Interviewer: The target is a DUF2092 domain-containing protein from Pseudomonas: MKRNLKLFCLLAATASLNVHADDPPATEVVRNPQVINKVIDMGEYLRSLSQFEVTAAVSRDTVLDSGQKIEIASKNTLLVVGHDRLYALSDGDNNTREFFYNGKKLTQYSPYLNYYTTVDAPKTIQETLHLVEQHYGIQVPMEDMFLFGSDQAQIDALQSALYIGPSTVNGQLCDHLAFRQPGVDWQLWITRAEKPLPCKLVITTTDDPSFPQYSAVYRWNLKPVIKPSAFTFTPQKGDVAIALKKTSE

The starting minibinder is: MRRRRFYLARLGGKEFFVEIDEDDDYQSVTLKDAETGEEIEFEFDERPNAEQLELILKDLIEQLVEKL

Predicted starting complex, target first:
Amino acid sequence: MKRNLKLFCLLAATASLNVHADDPPATEVVRNPQVINKVIDMGEYLRSLSQFEVTAAVSRDTVLDSGQKIEIASKNTLLVVGHDRLYALSDGDNNTREFFYNGKKLTQYSPYLNYYTTVDAPKTIQETLHLVEQHYGIQVPMEDMFLFGSDQAQIDALQSALYIGPSTVNGQLCDHLAFRQPGVDWQLWITRAEKPLPCKLVITTTDDPSFPQYSAVYRWNLKPVIKPSAFTFTPQKGDVAIALKKTSE
Amino acid sequence: MRRRRFYLARLGGKEFFVEIDEDDDYQSVTLKDAETGEEIEFEFDERPNAEQLELILKDLIEQLVEKL
């Protein structure tokens, strides 16, 4: 049935192949609007916060050349004030990286390799995250916190949105939601509270035969103690500065 | 006295052309994704030793290869 879709070289055959949409059981196609609204409401609440700290226990599958799937772990921290101050830490099995954004510059620092790079950055966190990835390939941990429910194209691409049920995550009662979109299945746990926060996120890459997963379990502090220097990087003796150039295009 | 070194690095199923261009005062490195042709160039304020340079290059390439 689906295995014959290798005829997707049908791009070369301009035959008006009216391939009926893959005839899955009709009972599986459910885009529950209340589930989608829970993600939107949570994302709006996150973007309304004047400050927060979130830590994540992260687990990520890596597929070796042999096809063997192994798990790599990290503990990530994100500290945010307003729209223009960010500190992030990725403290993982393989490496440790820190990120400092002060509304003007973003610095990525590798404390165990003693090198850093600083780039000019836009005035807001969201603009900065987009531009540094696009121009320099810099990815800041847990940027999803700024994006949940905000991308209408992603919402439109959802093939299913299901309410799975109540679930306890680190002693916190959450609603467990599941989503499917092209190439990705994902699951989100949201606190059962007037002010909804994500409890857990699981992302499964479904267009890789190993179905590698990413998972994050969150702990929140909405009243963090913030030091004045939290968003400013100061080089230590022995740190090496690297000047990055924009990627072409 | 300029020196240029080239080699191919492979990590995470991706290949990168690595060019190291140095003179008495500085060292620059270019990473070029062999499949897409995209380039990242960087320069060091203080010239690292060979071991440190290899570790830094590996860390930068790993960032470019990470899927999430």

Designer: Every structure and outcome here is computed by a model, not measured in an experiment.

Interviewer: The first design changes binder Phe42 to Leu and Asp45 to Ala. Phe42 rests against target Ile242 and Leu244, while Asp45 touches target Ala241 and pairs with its backbone. Beneficial, detrimental or neutral?

Designer: Beneficial, by prediction, so this becomes the working design. Leu42 keeps Ile242, and Ala45 keeps both contacts with Ala241. The binder shifts, and its Lys67 gains a salt bridge to target Asp144 and packing against Ile203 and Tyr214. That new anchor may explain the gain, though neither change can be credited alone.

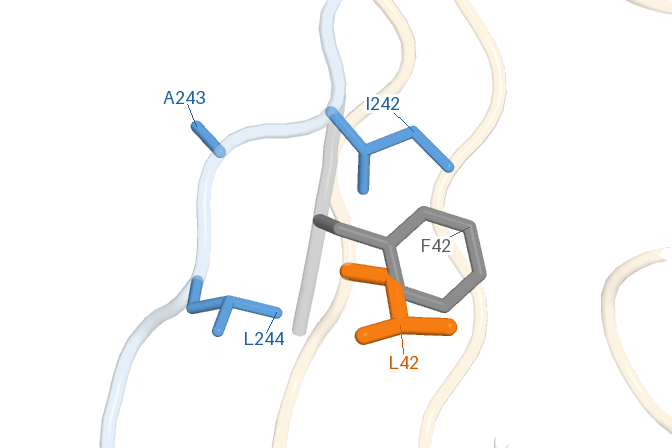
Phe42 to Leu beside target Ile242 and Leu244, with the old side chain gray, the new one orange and target residues blue. These views use one predicted model apiece and draw its polar contacts as dashes; the description keeps to bonds found in a majority of the models.

Interviewer: Leu64, in the binder's helix, lies against target Gly137. If we change Leu64 to Phe, do we lose affinity?

Designer: Yes, predicted affinity falls sharply. Phe64 finds no lasting contact, the binder moves, and its Lys67 salt bridge breaks. The ring is probably too bulky for a spot so near the target's backbone.

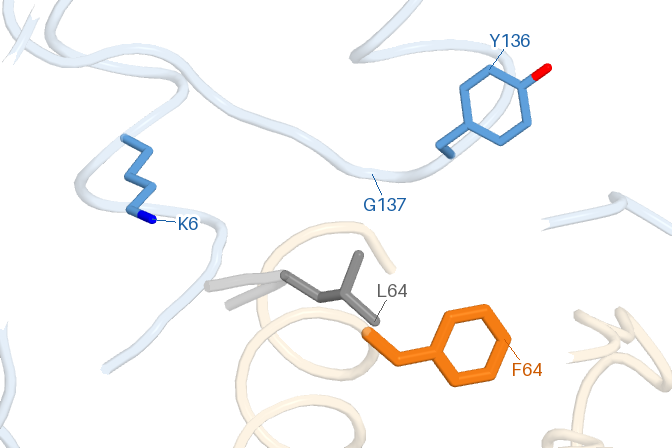
Leu64 to Phe, with target Tyr136 and Gly137.

Interviewer: Binder Glu15 has no stable partner on the target, while Glu39 hydrogen-bonds to target Thr247 and Ser248. Do Glu15 to Tyr and Glu39 to Phe make the binder stickier?

Designer: No, much less sticky in the model. Phe39 pairs with the Thr247 backbone and touches target Glu249, but the binder shifts and loses packing against target Tyr136 and Gly137. Those losses may outweigh the new contacts, and either change could be responsible.

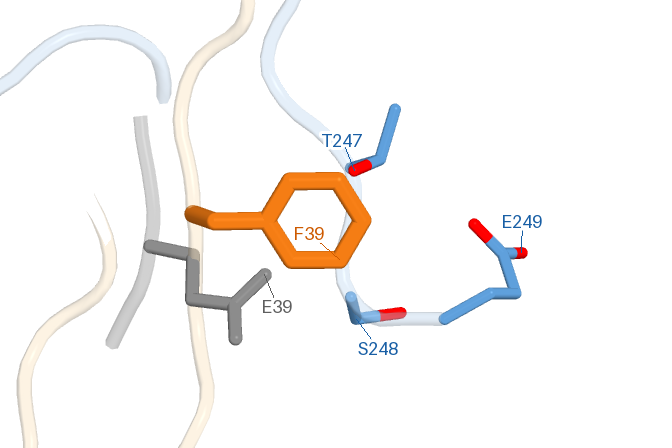
Glu39 to Phe, with target Thr247, Ser248 and Glu249.

Interviewer: Leu60, in the binder's helix, leans on target Tyr115. Does Leu60 to Phe weaken the hold?

Designer: No, the predicted hold becomes firmer, and Phe60 joins the working design. It contacts Leu244, on the target strand that the binder pairs with. The larger ring plausibly fills space that leucine cannot reach.

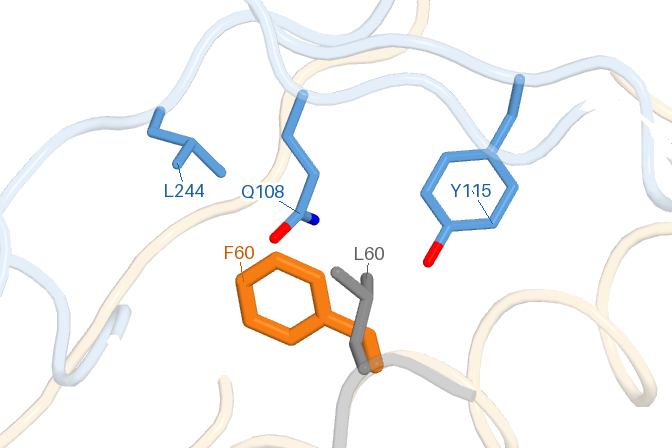
Leu60 to Phe, with target Gln108, Tyr115 and Leu244.

Interviewer: The binder's terminal Leu68 sits against target Ile203 and Tyr214. Is Leu68 to Met an upgrade?

Designer: More of a sidegrade, as computed, so the working design keeps Leu68. Methionine touches the same residues, which suggests that one similarly sized hydrophobic side chain can stand in for the other.

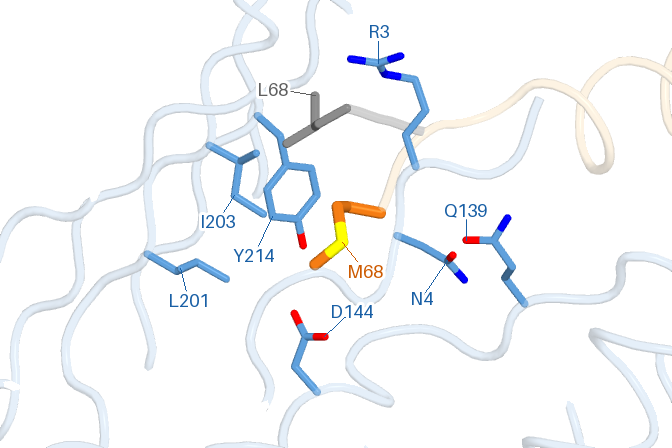
Leu68 to Met, with the old binder overlaid on the new pose near target Ile203 and Tyr214.

Interviewer: Take Arg10 to Ile, Leu42 to Phe and Phe44 to Leu. Binder Arg10 has no lasting target contact, Leu42 now touches target Ile242 and Leu244, and Phe44 touches target Val240 and Ile242. Is the set beneficial, detrimental or neutral?

Designer: Strongly detrimental in the prediction. The binder cannot be placed reliably, so there are no new contacts to read. Moving the ring along the strand may spoil the fit around Ile242, but the Arg10 change could also matter.

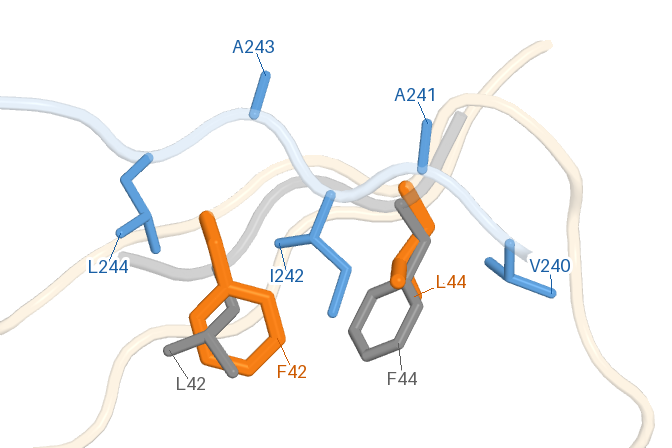
Leu42 to Phe and Phe44 to Leu, with target Val240, Ile242 and Leu244.

Interviewer: Binder Glu39 hydrogen-bonds to target Thr247, Phe44 covers target Val240 and Ile242, and Leu68 meets target Ile203 and Tyr214. With Glu39 to Ile, Phe44 to Trp and Leu68 to His, do we lose affinity?

Designer: Yes, modelled affinity drops a long way. Ile39 pairs with the Thr247 backbone, but Trp44 keeps only Ile242 and His68 only Ile203. Binder Ala45 also loses its backbone bond to target Ala241, so the bulky tryptophan may be prying up that end of the strand.

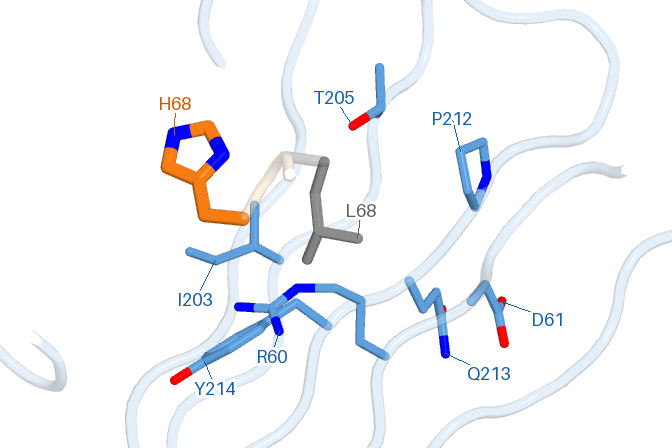
Leu68 to His, with target Ile203 and Tyr214.

Interviewer: Binder Asp59 forms a salt bridge with target Arg97, hydrogen-bonds to Tyr115 and rests against Leu113 and Tyr115. Binder Phe60 touches target Leu244. Do Asp59 to Leu and Phe60 to His make it stickier?

Designer: No, it is predicted to be far less sticky, with no dependable bound arrangement. Leucine cannot supply aspartate's charge or side-chain hydrogen bonds, and histidine is more polar than phenylalanine. Either could undermine the helix's grip.

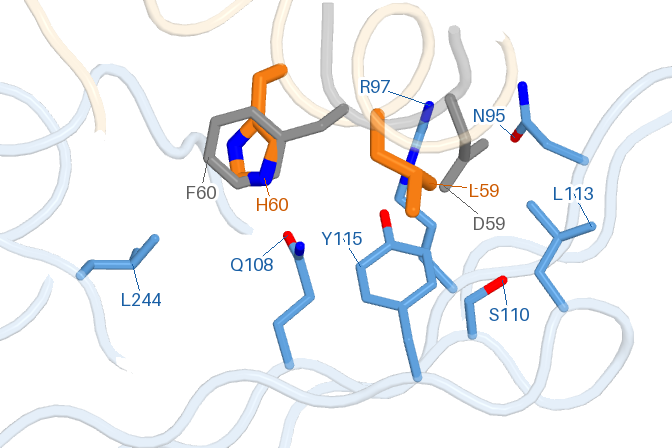
Asp59 to Leu and Phe60 to His, overlaid on the earlier pose near target Arg97, Tyr115 and Leu244.

Interviewer: Binder Phe44 contacts target Val240 and Ile242, Leu55 contacts target Leu113, and Glu66 forms a salt bridge with target Arg97. Do Phe44 to Leu, Leu55 to Phe and Glu66 to Lys reduce the hold?

Designer: Yes, the computed hold is greatly reduced, and the binder shifts. Leu44 keeps both partners, but Phe55 only grazes Leu113 and Lys66 has no stable contact. A positive charge near Arg97 is a plausible cause, though it is not tested alone.

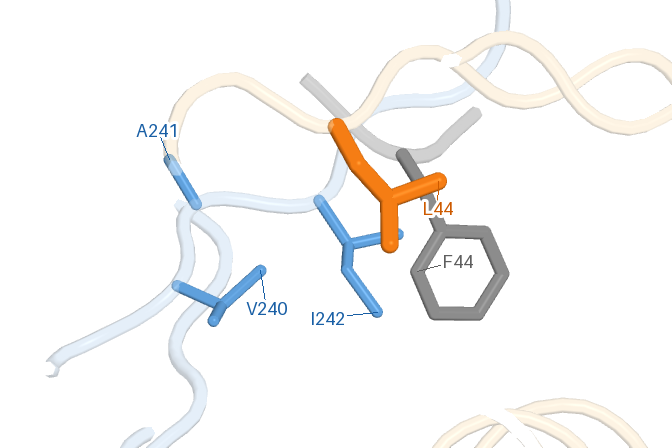
Phe44 to Leu, with target Val240, Ala241 and Ile242.

Interviewer: Binder Glu39 bonds to target Thr247, and Phe60 reaches target Leu244. Are Glu39 to Asn and Phe60 to Val an upgrade?

Designer: No, a predicted downgrade. Asn39 preserves the hydrogen bond, whereas Val60 touches target Tyr115 instead of Leu244. Valine's shorter reach is the likelier cause, consistent with phenylalanine outperforming leucine here.

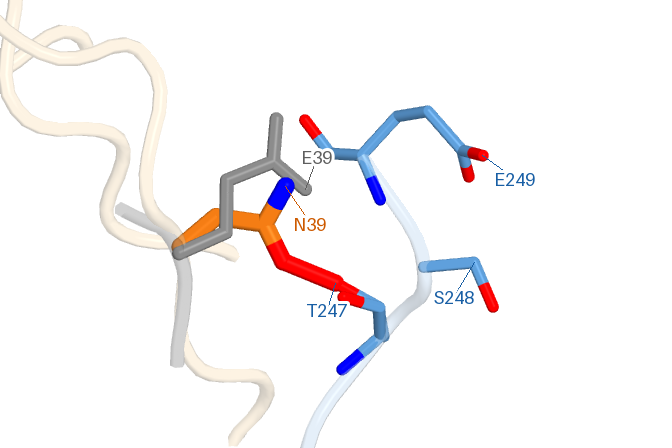
Glu39 to Asn, with target Thr247, Ser248 and Glu249.

Interviewer: Next are Glu39 to Val and Gln63 to Ala, where the old residues hydrogen-bond to target Thr247 and Gln108 respectively. Beneficial, detrimental or neutral?

Designer: Detrimental by a wide margin, the model says. Val39 only brushes target Lys245 through Thr247, and Ala63 settles against target Arg97. The binder moves, its Leu42 leaving target Leu244 and its Leu64 leaving target Gly137. Losing the polar contacts may let it slip.

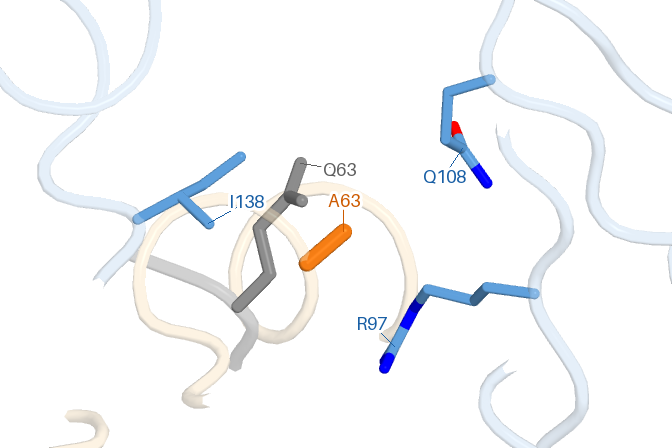
Gln63 to Ala, with target Arg97, Gln108 and Ile138.

Interviewer: Binder Asp59 engages target Arg97, Leu113 and Tyr115. If we make Asp59 to Pro alone, do we lose affinity?

Designer: Yes, expected affinity falls steeply, and no trustworthy pose emerges. Proline removes the acidic group and tends to break helices, so both the contacts and the structure beneath them probably suffer.

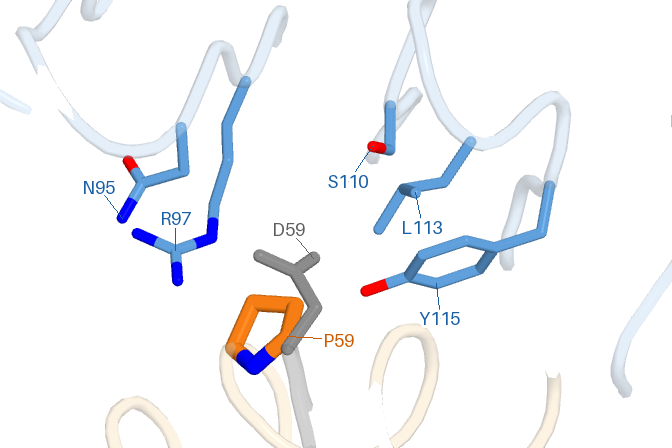
Asp59 to Pro, overlaid on the earlier pose near target Arg97, Leu113 and Tyr115.

Interviewer: Binder Ile40 lies against target Tyr136 and Leu244, Glu62 skims target Asn95 and Arg97, and Gln63 bonds to target Gln108. Do Ile40 to Leu, Glu62 to Gln and Gln63 to Gly make it stickier?

Designer: Yes, stickier by prediction, and all three enter the working design. Leu40 keeps Tyr136, while Gln62 and Gly63 make only glancing contacts. Binder Phe60 adds packing and a backbone hydrogen bond with target Tyr115, and Glu38 gains a salt bridge to target Lys246, though binder Glu43 and Glu66 lose theirs. Glycine may let the helix settle closer, but its contribution is not isolated.

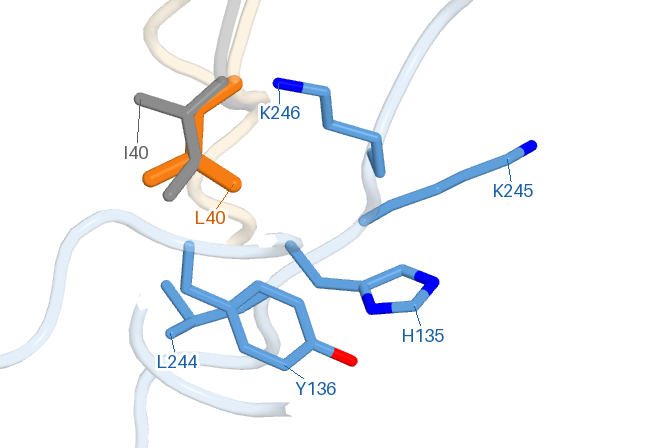
Ile40 to Leu, with target Tyr136, Leu244 and Lys246.

Interviewer: Binder Glu38 now pairs with target Lys246, and Phe44 rests on target Ile242. Do Glu38 to Leu and Phe44 to Asn loosen the hold?

Designer: Yes, the predicted hold is far weaker, and the binder's position becomes uncertain. One change removes a charge partner and the other puts a polar group against a hydrophobic one, which may loosen both ends of the strand.

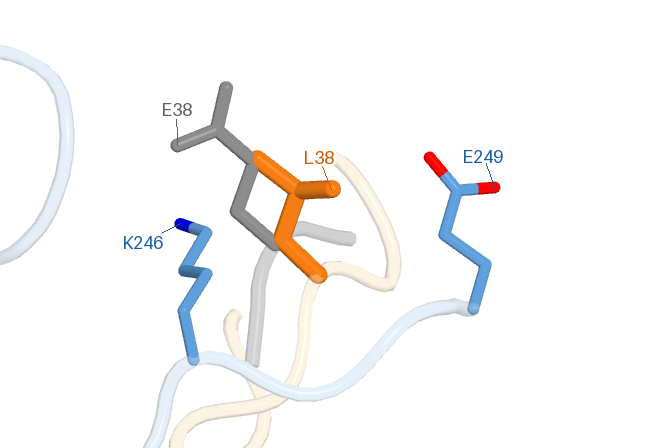
Glu38 to Leu, overlaid on the earlier pose near target Lys246 and Glu249.

Interviewer: Binder Phe44 touches target Ile242. Glu66 now has a salt bridge to target Arg60, a hydrogen bond to Asn94 and a backbone bond to Gln139. Are Phe44 to Met and Glu66 to Ala an upgrade?

Designer: No, a large downgrade in the model. Met44 still reaches Ile242, but Ala66 has only a backbone bond to Gln139, and binder Lys67 loses its salt bridge to target Asp144. The glutamate may help position the binder's tail, though losing the Phe44 ring could also count.

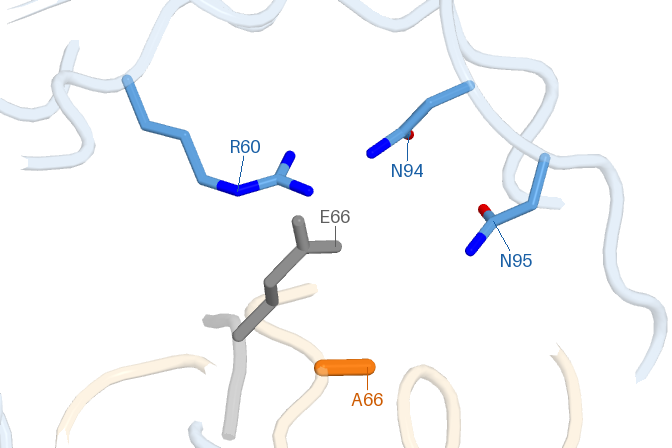
Glu66 to Ala, with target Arg60, Asn94 and Asn95.

Interviewer: Binder Pro48 has no stable target contact. Leu68 now sits against target Ser90, Phe99 and Pro141, with backbone bonds to Met142 and Tyr214. Are Pro48 to Val and Leu68 to Ser beneficial, detrimental or neutral?

Designer: Beneficial, as computed, and the working design takes both. Val48 gains a contact with target Val240, while Ser68 keeps Pro141 and the bond to Tyr214. The added hydrophobic contact may drive the gain, and the terminus seems able to do without a large side chain.

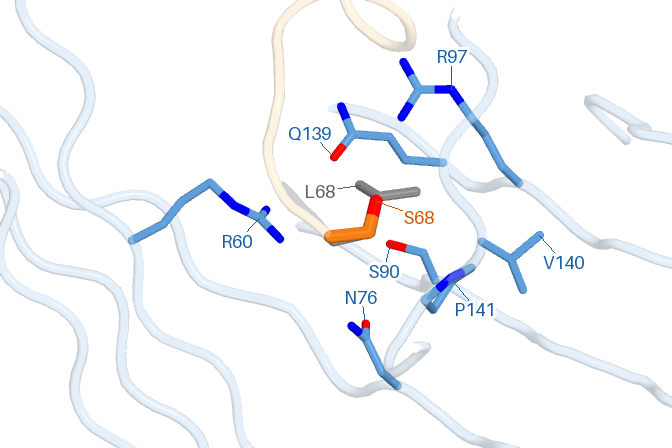
Leu68 to Ser, with target Asn76, Ser90 and Pro141.

Interviewer: Binder Gly37 has no lasting target contact, Gln62 skims target Asn94, Asn95 and Arg97, and Ser68 meets target Pro141 and Tyr214. With Gly37 to Val, Gln62 to Met and Ser68 to Thr, do we lose affinity?

Designer: No, predicted affinity is about the same, and the working design stays as it is. Val37 and Met62 make little or no contact. Thr68 keeps serine's partners and adds target Asn76 and Ser90, perhaps offset by binder Lys67 losing its backbone bond to target Arg60.

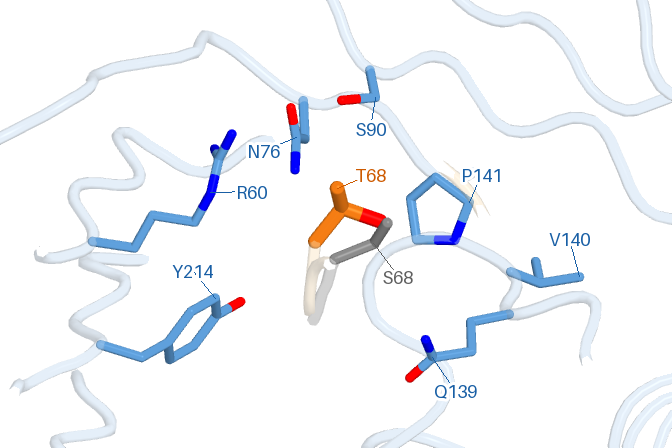
Ser68 to Thr, with target Asn76, Ser90, Pro141 and Tyr214.

Interviewer: Binder Phe60 spans target Tyr115 and Leu244. Lys67 pairs with target Asp144, bonds to Arg60 and lies along Ile203 and Tyr214. Do Phe60 to Leu and Lys67 to Glu make it stickier?

Designer: No, far less sticky in the prediction. Leu60 retains only its packing against Tyr115, Glu67 merely grazes target Asn4 and Gln139, and binder Glu66 and Ser68 lose backbone bonds. Repulsion from Asp144 probably dislodges the tail, adding to the cost of losing the ring.

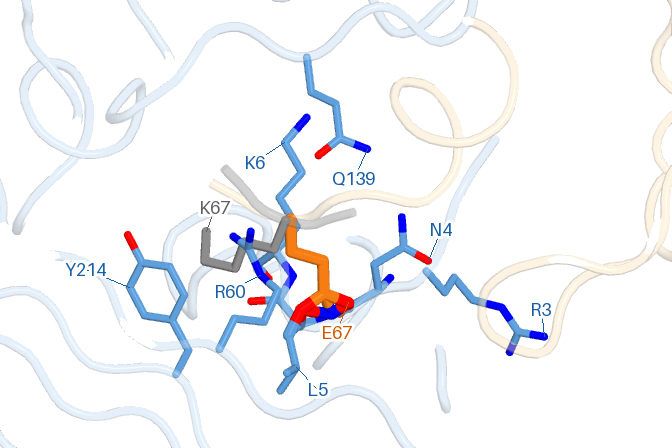
Lys67 to Glu, with target Asn4, Arg60, Gln139 and Tyr214.

Interviewer: Which design comes out best overall?

Designer: The one carrying Phe42 to Leu, Asp45 to Ala, Leu60 to Phe, Ile40 to Leu, Glu62 to Gln, Gln63 to Gly, Pro48 to Val and Leu68 to Ser. It is predicted to bind far better than the start, with a confidently modelled interface.

Its sequence is: MRRRRFYLARLGGKEFFVEIDEDDDYQSVTLKDAETGEELELEFAERVNAEQLELILKDFIQGLVEKS

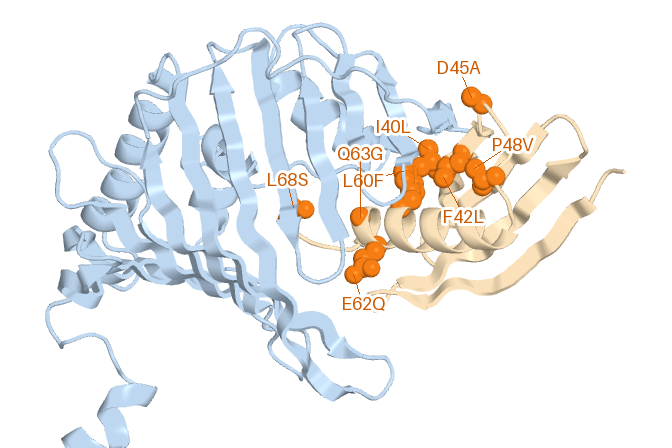
The whole final complex, with the target pale blue, the binder pale orange and side chains that differ from the start as orange spheres.

Interviewer: So what does this target want from a binder?

Designer: The predictions favor a binder strand whose backbone pairs with target Ala241, Ala243, Lys245 and Thr247. Hydrophobic binder residues Leu40, Leu42, Phe44 and nearby Val48 cover target Tyr136, Leu244, Ile242 and Val240, while acidic Glu38 and Glu43 meet target Lys246 and Lys245. Every design replacing binder Glu39 or Phe44 fares worse, although neither is changed alone.

In the binder's helix, they favor acidic Asp59 facing target Arg97 and Tyr115, aromatic Phe60 reaching target Leu244, and leucine at 64 against target Gly137. In the tail, they favor acidic Glu66 near the target's arginines and basic Lys67 beside target Asp144, while position 68 is more forgiving.

They argue most directly against proline at binder position 59, phenylalanine at 64 and smaller side chains at 60. The combined changes also caution against removing the charge at 59 or 66, or reversing it at 66 or 67.